Minibinder variants against a HipA N-terminal subdomain 1 protein

A tryptophan on one of the target's helices is the most distinctive residue of this site, offering a broad aromatic face and a ring NH that can donate a hydrogen bond. The target is a HipA N-terminal subdomain 1 domain-containing protein from Marinobacter, and the binder is an 80-residue minibinder. Every complex here is a predicted structure, and effects on binding are judged from computed interface scores, not measured.

Target sequence: MKALVKMNRIVAGTLRRQGSKVTFEYDKDYLTLGQPALSKSLPLRPEPYESEGLPAYFSGLVSEGWLKRVQSREQRIDSDDDFALLVHNGGDLPGAITIELLDLS

Starting binder sequence: SRPRRLRPPHRHLQALDREQDRARREGGPLDPAIDRFQEQAPAEGSLRELMRLSLEMVNAMGAPNEALADFKAWLERELA

Co-folded model of the target and the binder:
């Protein structure tokens, strides 16, 4: 799965999952625009971040409790699949961040 | 295949979740209704039942802000 991350409607980077690996990569233009990093845990750099599962910043955007269970049931997404829950619900997040699903493969 | 789009929209459900948290922090008569909603909403049932439970919850809270008033209006239109 591949998703586009925007901050204040500006493309900030790309979030990808392949198997158990999740990568986040800042958009090259974003790095040159003087924009702030998404988080203190994701300082601006050109190299991708790689982790098992979502980076903490993105994991914190995933719904919890009853709402997570509603999403899991209604969207038929495993409740442990935080990546899928995030990218399918990332268009309506509060605040300045949006996450738009681009590719399921 | 692509998962189904969430109905009600996430922004509305999230607004409800935030207001439930606020109401619990203040304490009061709504806690039992909030407990029932949070147990029933994710339980097996139809999308229409989720919308009915949501409308019942928002009405019990009195639609205390614009976000919940917008959700109530959306629910009333969808259930009409």
């Amino acid at each position: 799965m591949k998703a586009l991350v925007k901050m204040n409607r500006i493309v900030a980077g790309t979030l990808r999952r392949q198997g158990s690996k999740v990568t986040f990569e800042y958009d090259k233009d974003y790095l040159t625009l003087g924009q702030p990093a998404l988080s203190k845990s994701l300082p601006l750099r050109p190299e991708p971040y790689e982790s098992e599962g979502l980076p903490a910043y993105f994991s914190g955007l995933v719904s919890e409790g009853w709402l997570k269970r509603v999403q899991s049931r209604e969207q038929r997404i495993d409740s442990d699949d935080d990546f899928a829950l995030l990218v399918h619900n990332g268009g309506d997040l509060p605040g300045a961040i949006t996450i738009e699903l681009l590719d399921l493969s | 295949s692509r998962p189904r789009r969430l109905r009600p929209p996430h922004r509305h459900l999230q607004a409800l979740d935030r207001e439930q948290d606020r109401a619990r922090r203040e304490g009061g008569p709504l806690d039992p209704a909030i407990d029932r909603f949070q147990e029933q909403a994710p339980a097996e049932g139809s999308l229409r039942e989720l919308m009915r439970l949501s409308l019942e919850m928002v009405n019990a809270m009195g639609a205390p802000n614009e976000a919940l008033a917008d959700f109530k209006a959306w629910l009333e239109r969808e259930l009409a």

The tryptophan is Trp66. The target continues through nonpolar Leu67 and Val70 and charged Arg69, Arg73 and Glu74, with Asn89, Gly91 and Asp92 in a nearby loop. The starting binder meets this surface with helices 1 and 2. Each mutant is made from and compared with the incumbent, the best design so far. All residues discussed with numbers up to 50 are the binder's, and those with higher numbers are the target's.

Leu13→Lys, in helix 1, is far inferior to the starting design by the score. The leucine rests against target Trp66 and Leu67, whereas the lysine mutant cannot be placed reliably on the target. The likely reason is that a charged amine is poorly suited to a spot between two nonpolar side chains.

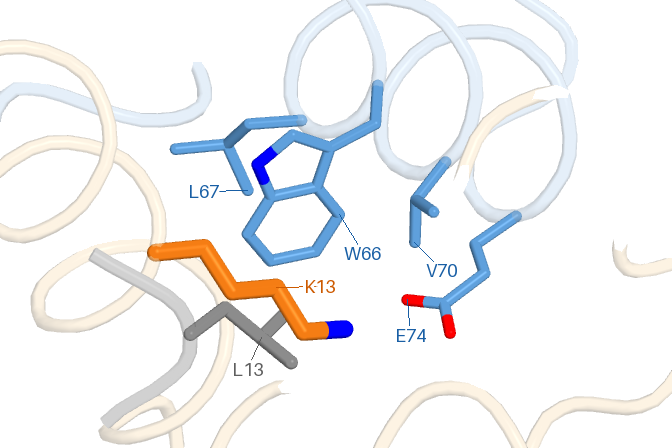
Leu13→Lys near target Trp66, Leu67, Val70 and Glu74, with the old side chain gray, the new one orange and target residues blue. Throughout, dashed lines are the polar contacts of just the one model drawn; the text follows the consensus of the predictions, so the two can differ.

Asp17→Gly, one turn along the same helix, is expected to reduce affinity. The aspartate hydrogen-bonds to target Trp66 and lies against it, and without it the prediction settles on no dependable arrangement. Glycine has no side chain to take over that role and may also loosen the helix.

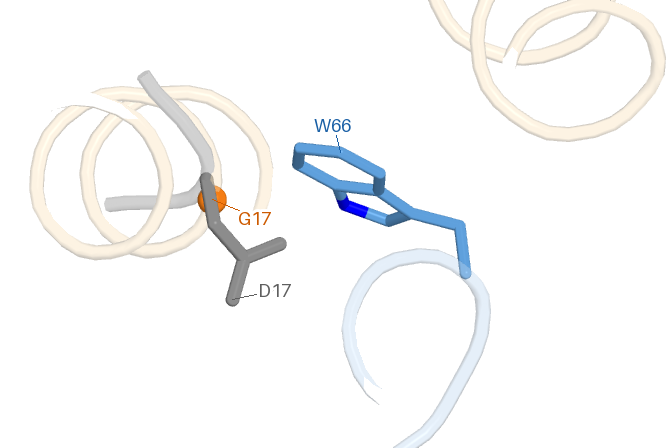
Asp17→Gly beside target Trp66.

Pro9→Leu, also in helix 1, is superior by the score and becomes the incumbent. Neither residue keeps a contact with the target, so the effect appears indirect: proline lacks a backbone NH, and replacing it probably allows a more regular helix. Binder His10 now reaches target Gln71 and Gln75, and Gln14 meets Leu67, while Pro3 leaves Gln75, Ile77 and His88.

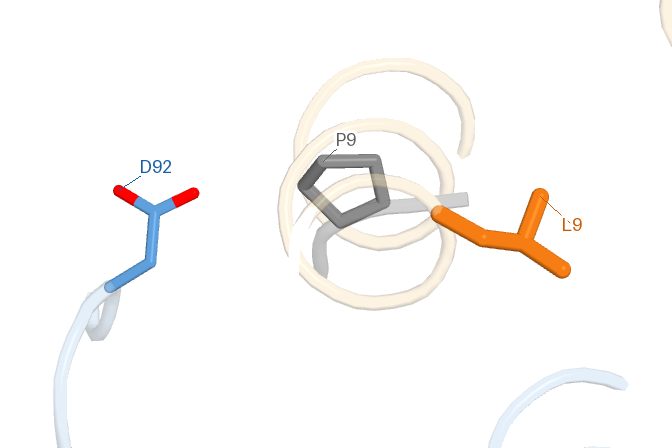
Pro9→Leu, shown with target Asp92.

Asp17→Tyr is expected to reduce affinity greatly. In the incumbent, the aspartate hydrogen-bonds to target Trp66 and touches both it and Leu67; with tyrosine, no trustworthy binding mode emerges. Taken with the glycine result, this suggests that the position needs a compact hydrogen-bond acceptor.

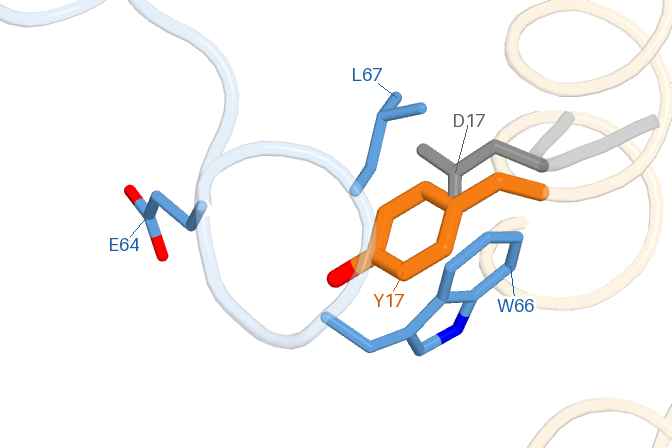
Asp17→Tyr near target Glu64, Trp66 and Leu67.

Together, His10→Leu in helix 1, Pro42→Val in helix 2 and Glu44→Ala in the following loop are expected to enhance affinity, and all three are carried forward. His10 lies against target Val70, Gln71, Glu74 and Gln75, of which leucine keeps only Gln75. Val42 retains proline's packing against Trp66 and Arg69 and its backbone hydrogen bond to Arg73, but not its contact with Val70. The backbone of Glu44 bonds to Arg73, which Ala44 only grazes. Elsewhere, binder Arg2 gains a salt bridge and a hydrogen bond to Glu74, coming near the like-charged Arg76, and Arg11 stops packing against Asp92. Removing another helical proline may help, but no one mutation can be given the credit.

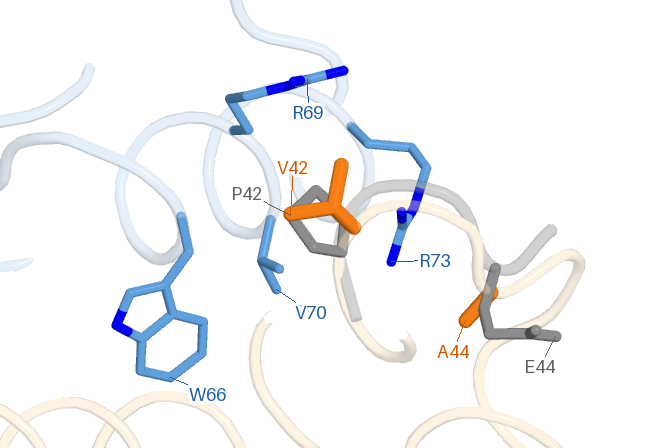
Pro42→Val and Glu44→Ala with target Trp66, Arg69, Val70 and Arg73.

Phe37→Gln, in helix 2, is far inferior by the score. The phenyl ring sits against target Trp66, while glutamine finds no lasting contact. Binder Ala41 also loses Trp66, and new contacts from Arg2 and Pro3 do not compensate. Reduced nonpolar cover over the indole is the probable cost.

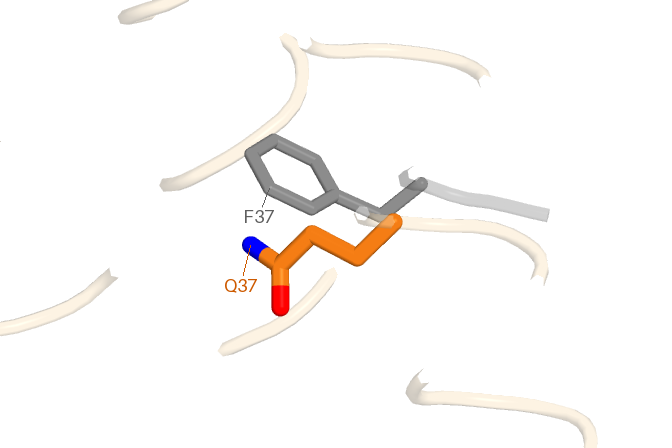
Phe37→Gln with the old binder laid onto the new pose and no target residue close enough to draw.

Pairing Leu13→Tyr with Val42→Trp is expected to reduce affinity sharply. Leu13 touches only target Trp66 in this incumbent, and tyrosine adds Leu67 and Val70. Trp42 keeps the backbone bond to Arg73 but leans on that residue in place of Trp66 and Arg69. Binder Asp17 and Ala41 both stop packing against Trp66. One or both large rings may be crowding their neighbors away from the indole.

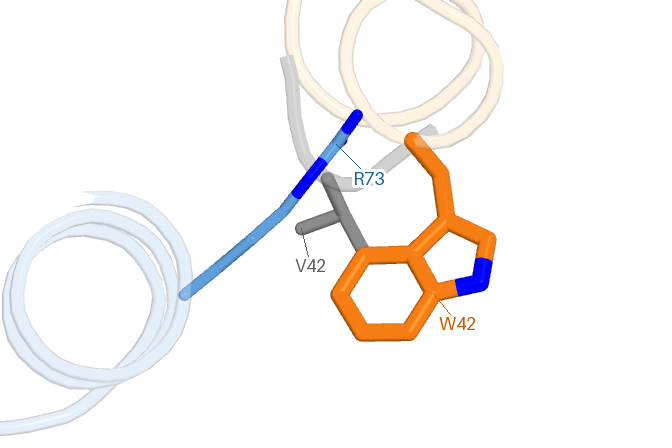
Val42→Trp beside target Arg73, with the old binder laid onto the new pose.

Arg2→Ala with Arg7→Asn, both early in helix 1, leaves the score about level, and the incumbent stays. Alanine gives up the salt bridge to target Glu74 and the hydrogen bond to its backbone, but also removes a positive charge from beside Arg76. Position 7 has no regular partner before or after. The attraction and repulsion at Arg2 may roughly cancel, or both may be weak.

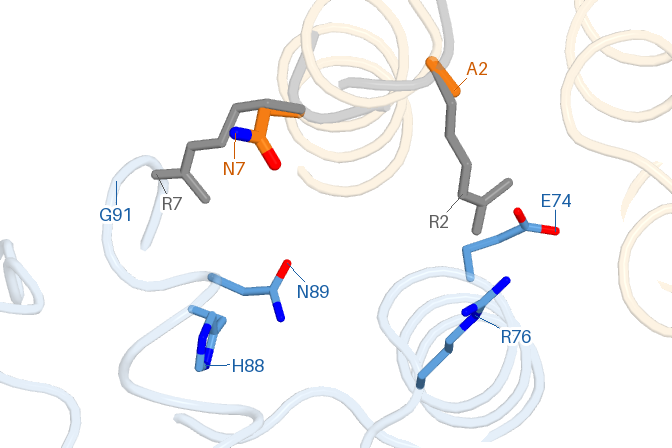
Arg2→Ala and Arg7→Asn with target Glu74, Arg76, His88, Asn89 and Gly91.

Leu6→Ile, in helix 1, is expected to leave affinity much as it is and is not kept. Leucine contacts target Glu74 and Gln75, isoleucine holds only Glu74, and binder Leu10 picks up Gln71. Either aliphatic shape seems adequate against the carbon portion of the glutamate.

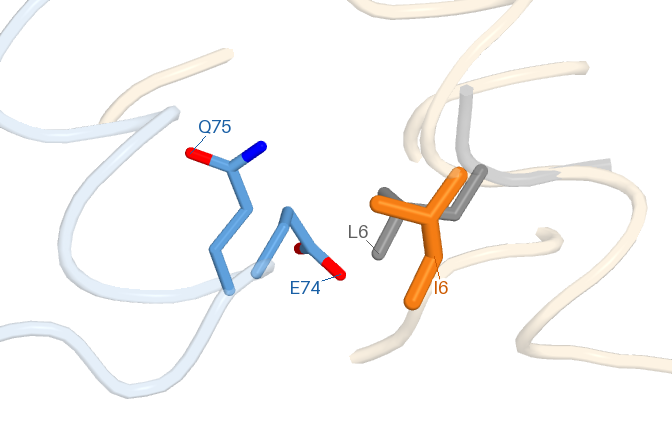
Leu6→Ile next to target Glu74 and Gln75.

The mutant combining Gln38→Lys and Val42→Ala in helix 2 with Leu50→Ile in helix 3 is far inferior by the score. Position 38 still touches target Trp66, and position 50 still touches Glu74. Ala42 keeps the backbone bond to Arg73 but loses valine's packing against Trp66 and Arg69, and binder Arg2 loses its hydrogen bond to Glu74. The lost packing is a plausible cause, as is a new charge beside the indole, but these effects cannot be separated.

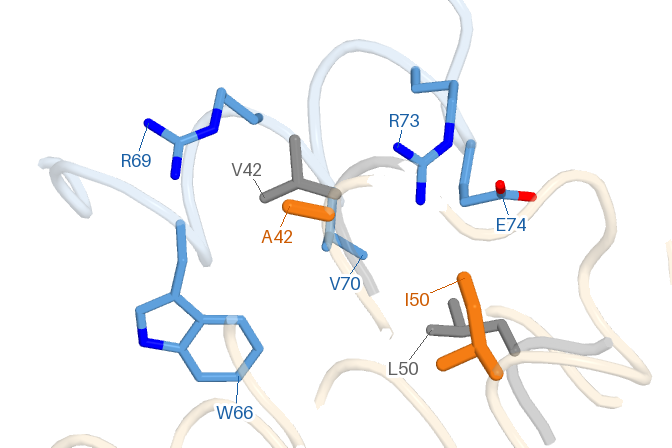
Val42→Ala and Leu50→Ile with target Trp66, Arg69, Val70, Arg73 and Glu74.

Ala41→Leu, in helix 2, scores about the same as the incumbent and does not replace it. Both residues touch target Trp66 and bond to Arg73 through the backbone. Binder Ile34 gains Trp66 as Phe37 loses it, and Leu50 reaches Val70, so the extra bulk appears to redistribute the packing without improving it.

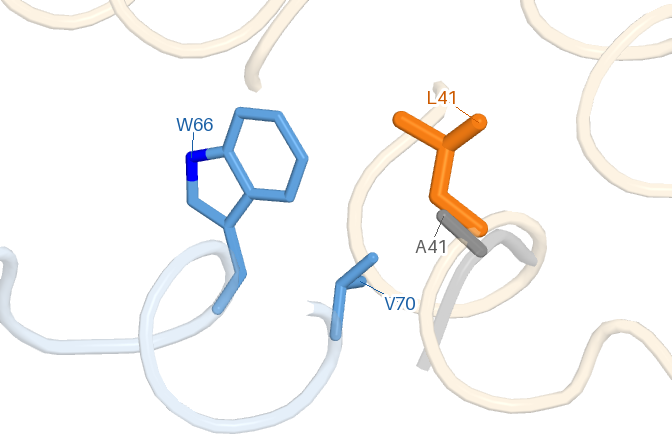
Ala41→Leu beside target Trp66 and Val70.

Gln14→Lys and Ala15→Tyr in helix 1, with Ala44→Trp in the loop, are expected to reduce affinity greatly. Gln14 lies against target Leu67 and Asp92 and hydrogen-bonds to the backbone of Asn89, while Ala15 and Ala44 merely brush Asp92 and Arg73, respectively. The mutant has no reliable docked structure from which to read new contacts. Losing the glutamine may matter most, although either new ring could also interfere.

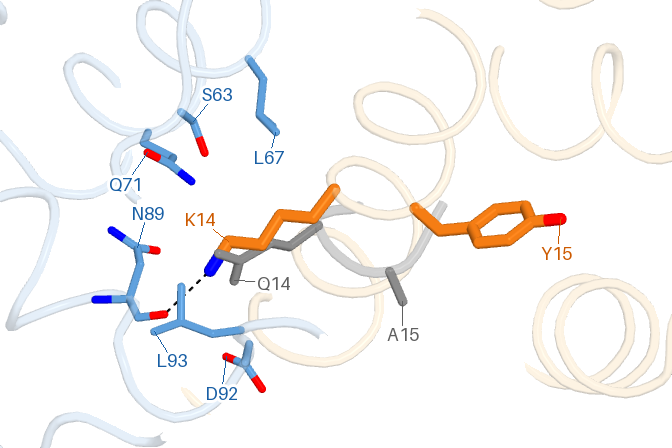
Gln14→Lys and Ala15→Tyr among target residues including Leu67, Asn89 and Asp92.

With Arg2→Met and the helix 3 mutation Leu47→Phe, predicted affinity is essentially unchanged, and neither is retained. Methionine drops the arginine's interactions with target Glu74 and its closeness to Arg76. Phenylalanine, like leucine, only skims Glu74. Once more the Arg2 salt bridge looks dispensable.

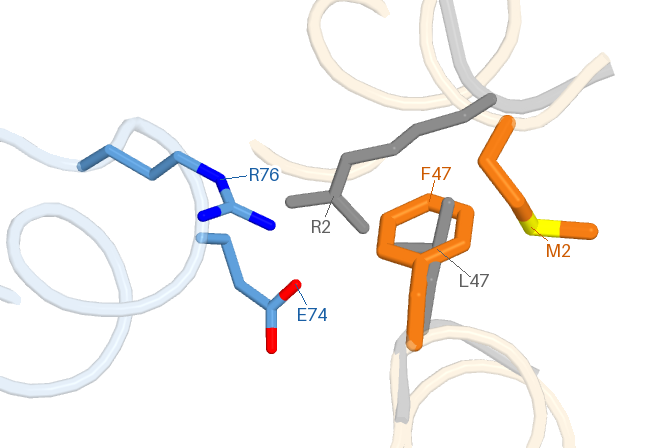
Arg2→Met and Leu47→Phe with target Glu74 and Arg76.

Leu47→Lys is inferior by the score. Lysine remains at the fringe of target Glu74, as leucine does, and forms no salt bridge, while binder Arg2 loses its hold on that glutamate. Since mutants lacking Arg2 score level, these contacts do not explain the decline well. Position 47 may simply prefer a nonpolar side chain, perhaps to support the binder's fold.

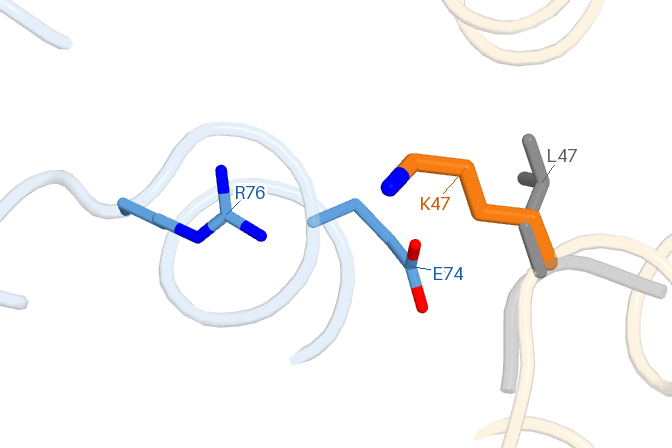
Leu47→Lys, shown with target Glu74 and Arg76.

Leu6→Asn combined with Ala41→Leu is expected to reduce affinity. Asparagine exchanges leucine's packing against target Glu74 and Gln75 for a hydrogen bond to the Glu74 backbone. Leu41 keeps the Trp66 and Arg73 contacts, binder Glu39 gains a salt bridge to Arg69, and Arg2 disengages from Glu74. Because Ala41→Leu alone is neutral, the asparagine is the likelier cause, suggesting that a hydrogen bond does not replace aliphatic packing at position 6.

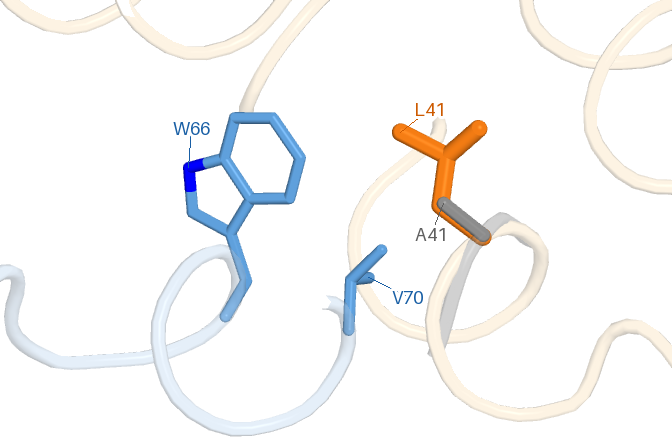
Ala41→Leu in the double mutant, with target Trp66 and Val70.

The triple mutant Leu13→Arg, Ala15→Arg and Leu47→His is far inferior by the score. Arg13 forms a salt bridge with target Glu74 in place of leucine's contact with Trp66. Where the old residues make only glancing contact, Arg15 pairs with Asp92 and His47 rests on Glu74. Binder Leu16 and Gln20 reach Trp66, and Arg2 loses Glu74. The new salt bridges do not rescue the design. Losing Leu13 is a reasonable suspect given the lysine result, though the other mutations may contribute.

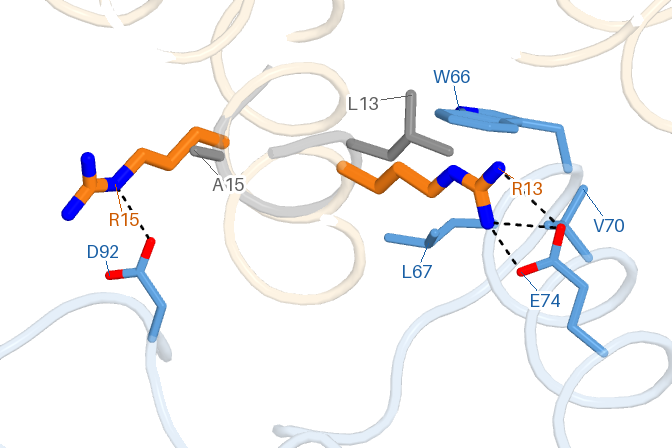
Leu13→Arg and Ala15→Arg with target Trp66, Leu67, Val70, Glu74 and Asp92.

For Ala41→Trp, a large reduction in affinity is expected. The backbone bond to target Arg73 survives, but the new ring lies against Arg69, Val70 and Arg73 instead of Trp66, and binder Val42 loses Trp66 too. There seems to be room here for leucine, whereas tryptophan pushes this end of helix 2 off the target's indole.

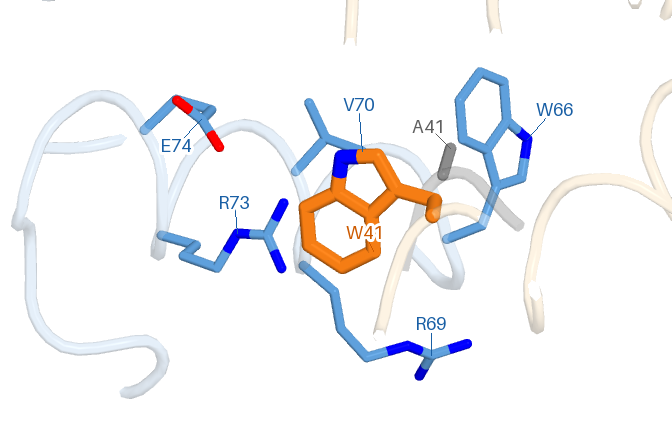
Ala41→Trp with target Trp66, Arg69, Val70, Arg73 and Glu74.

Gln38→His is on a par with the incumbent by the score and is not adopted. Histidine preserves the packing against target Trp66 and adds a hydrogen bond to it. That bond brings no evident benefit, possibly because it only replaces bonds to water.

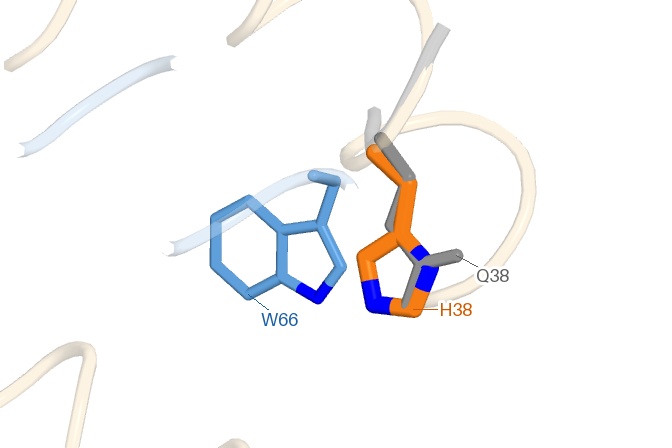
Gln38→His beside target Trp66.

Arg11→Gln in helix 1 with Asp31→Val in helix 2 is superior by the score and becomes the incumbent. Arg11 rests on target Gly91, while glutamine only brushes Gly91 and Asp92. Position 31 has no persistent contact in either form. Binder Leu6 loses Gln75 and Leu50 loses Glu74, so the contacts do not account for the gain, and neither mutation is tested alone.

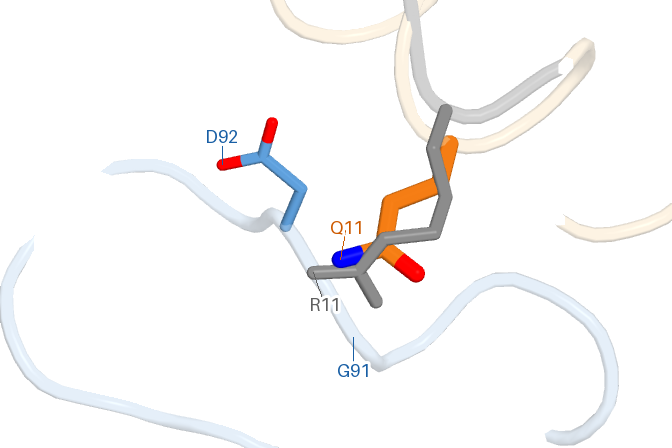
Arg11→Gln near target Gly91 and Asp92.

This mutant is the best overall, far superior to the start by the score and with a confidently predicted interface. It carries Pro9→Leu, His10→Leu, Arg11→Gln, Asp31→Val, Pro42→Val and Glu44→Ala.

Final binder sequence: SRPRRLRPLLQHLQALDREQDRARREGGPLVPAIDRFQEQAVAAGSLRELMRLSLEMVNAMGAPNEALADFKAWLERELA

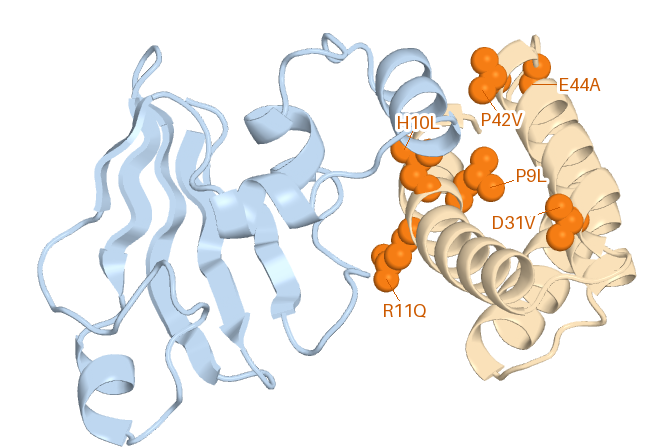
The whole final complex, with the target pale blue, the binder pale orange and side chains that differ from the start as orange spheres.

The predictions favor a binder that encloses target Trp66 between two helices with closely fitted side chains. Helix 1 supplies an aliphatic leucine at 13 and a compact acceptor, aspartate, at 17. Helix 2 supplies phenylalanine at 37, glutamine or histidine at 38, alanine or leucine at 41 and valine at 42, although position 42 is only varied alongside other mutations. The backbone at binder positions 41, 42 and 44 hydrogen-bonds to target Arg73 in the final model.

Around this center, the favored design places aliphatic residues at 6 and 10 against target Glu74 and Gln75. Binder Gln14 touches Leu67 and bonds to the backbone of Asn89, and Arg18, which is never varied, pairs with Asp92 and lies against Pro94. Away from close contact, the predictions prefer leucine to proline at 9 and a nonpolar residue at 47, while Arg2 appears optional. They disfavor charge at 13, glycine or tyrosine at 17, polar amides at 6 and 37, and tryptophan at 41. Added salt bridges and larger rings are not expected to make up for disturbed packing around target Trp66.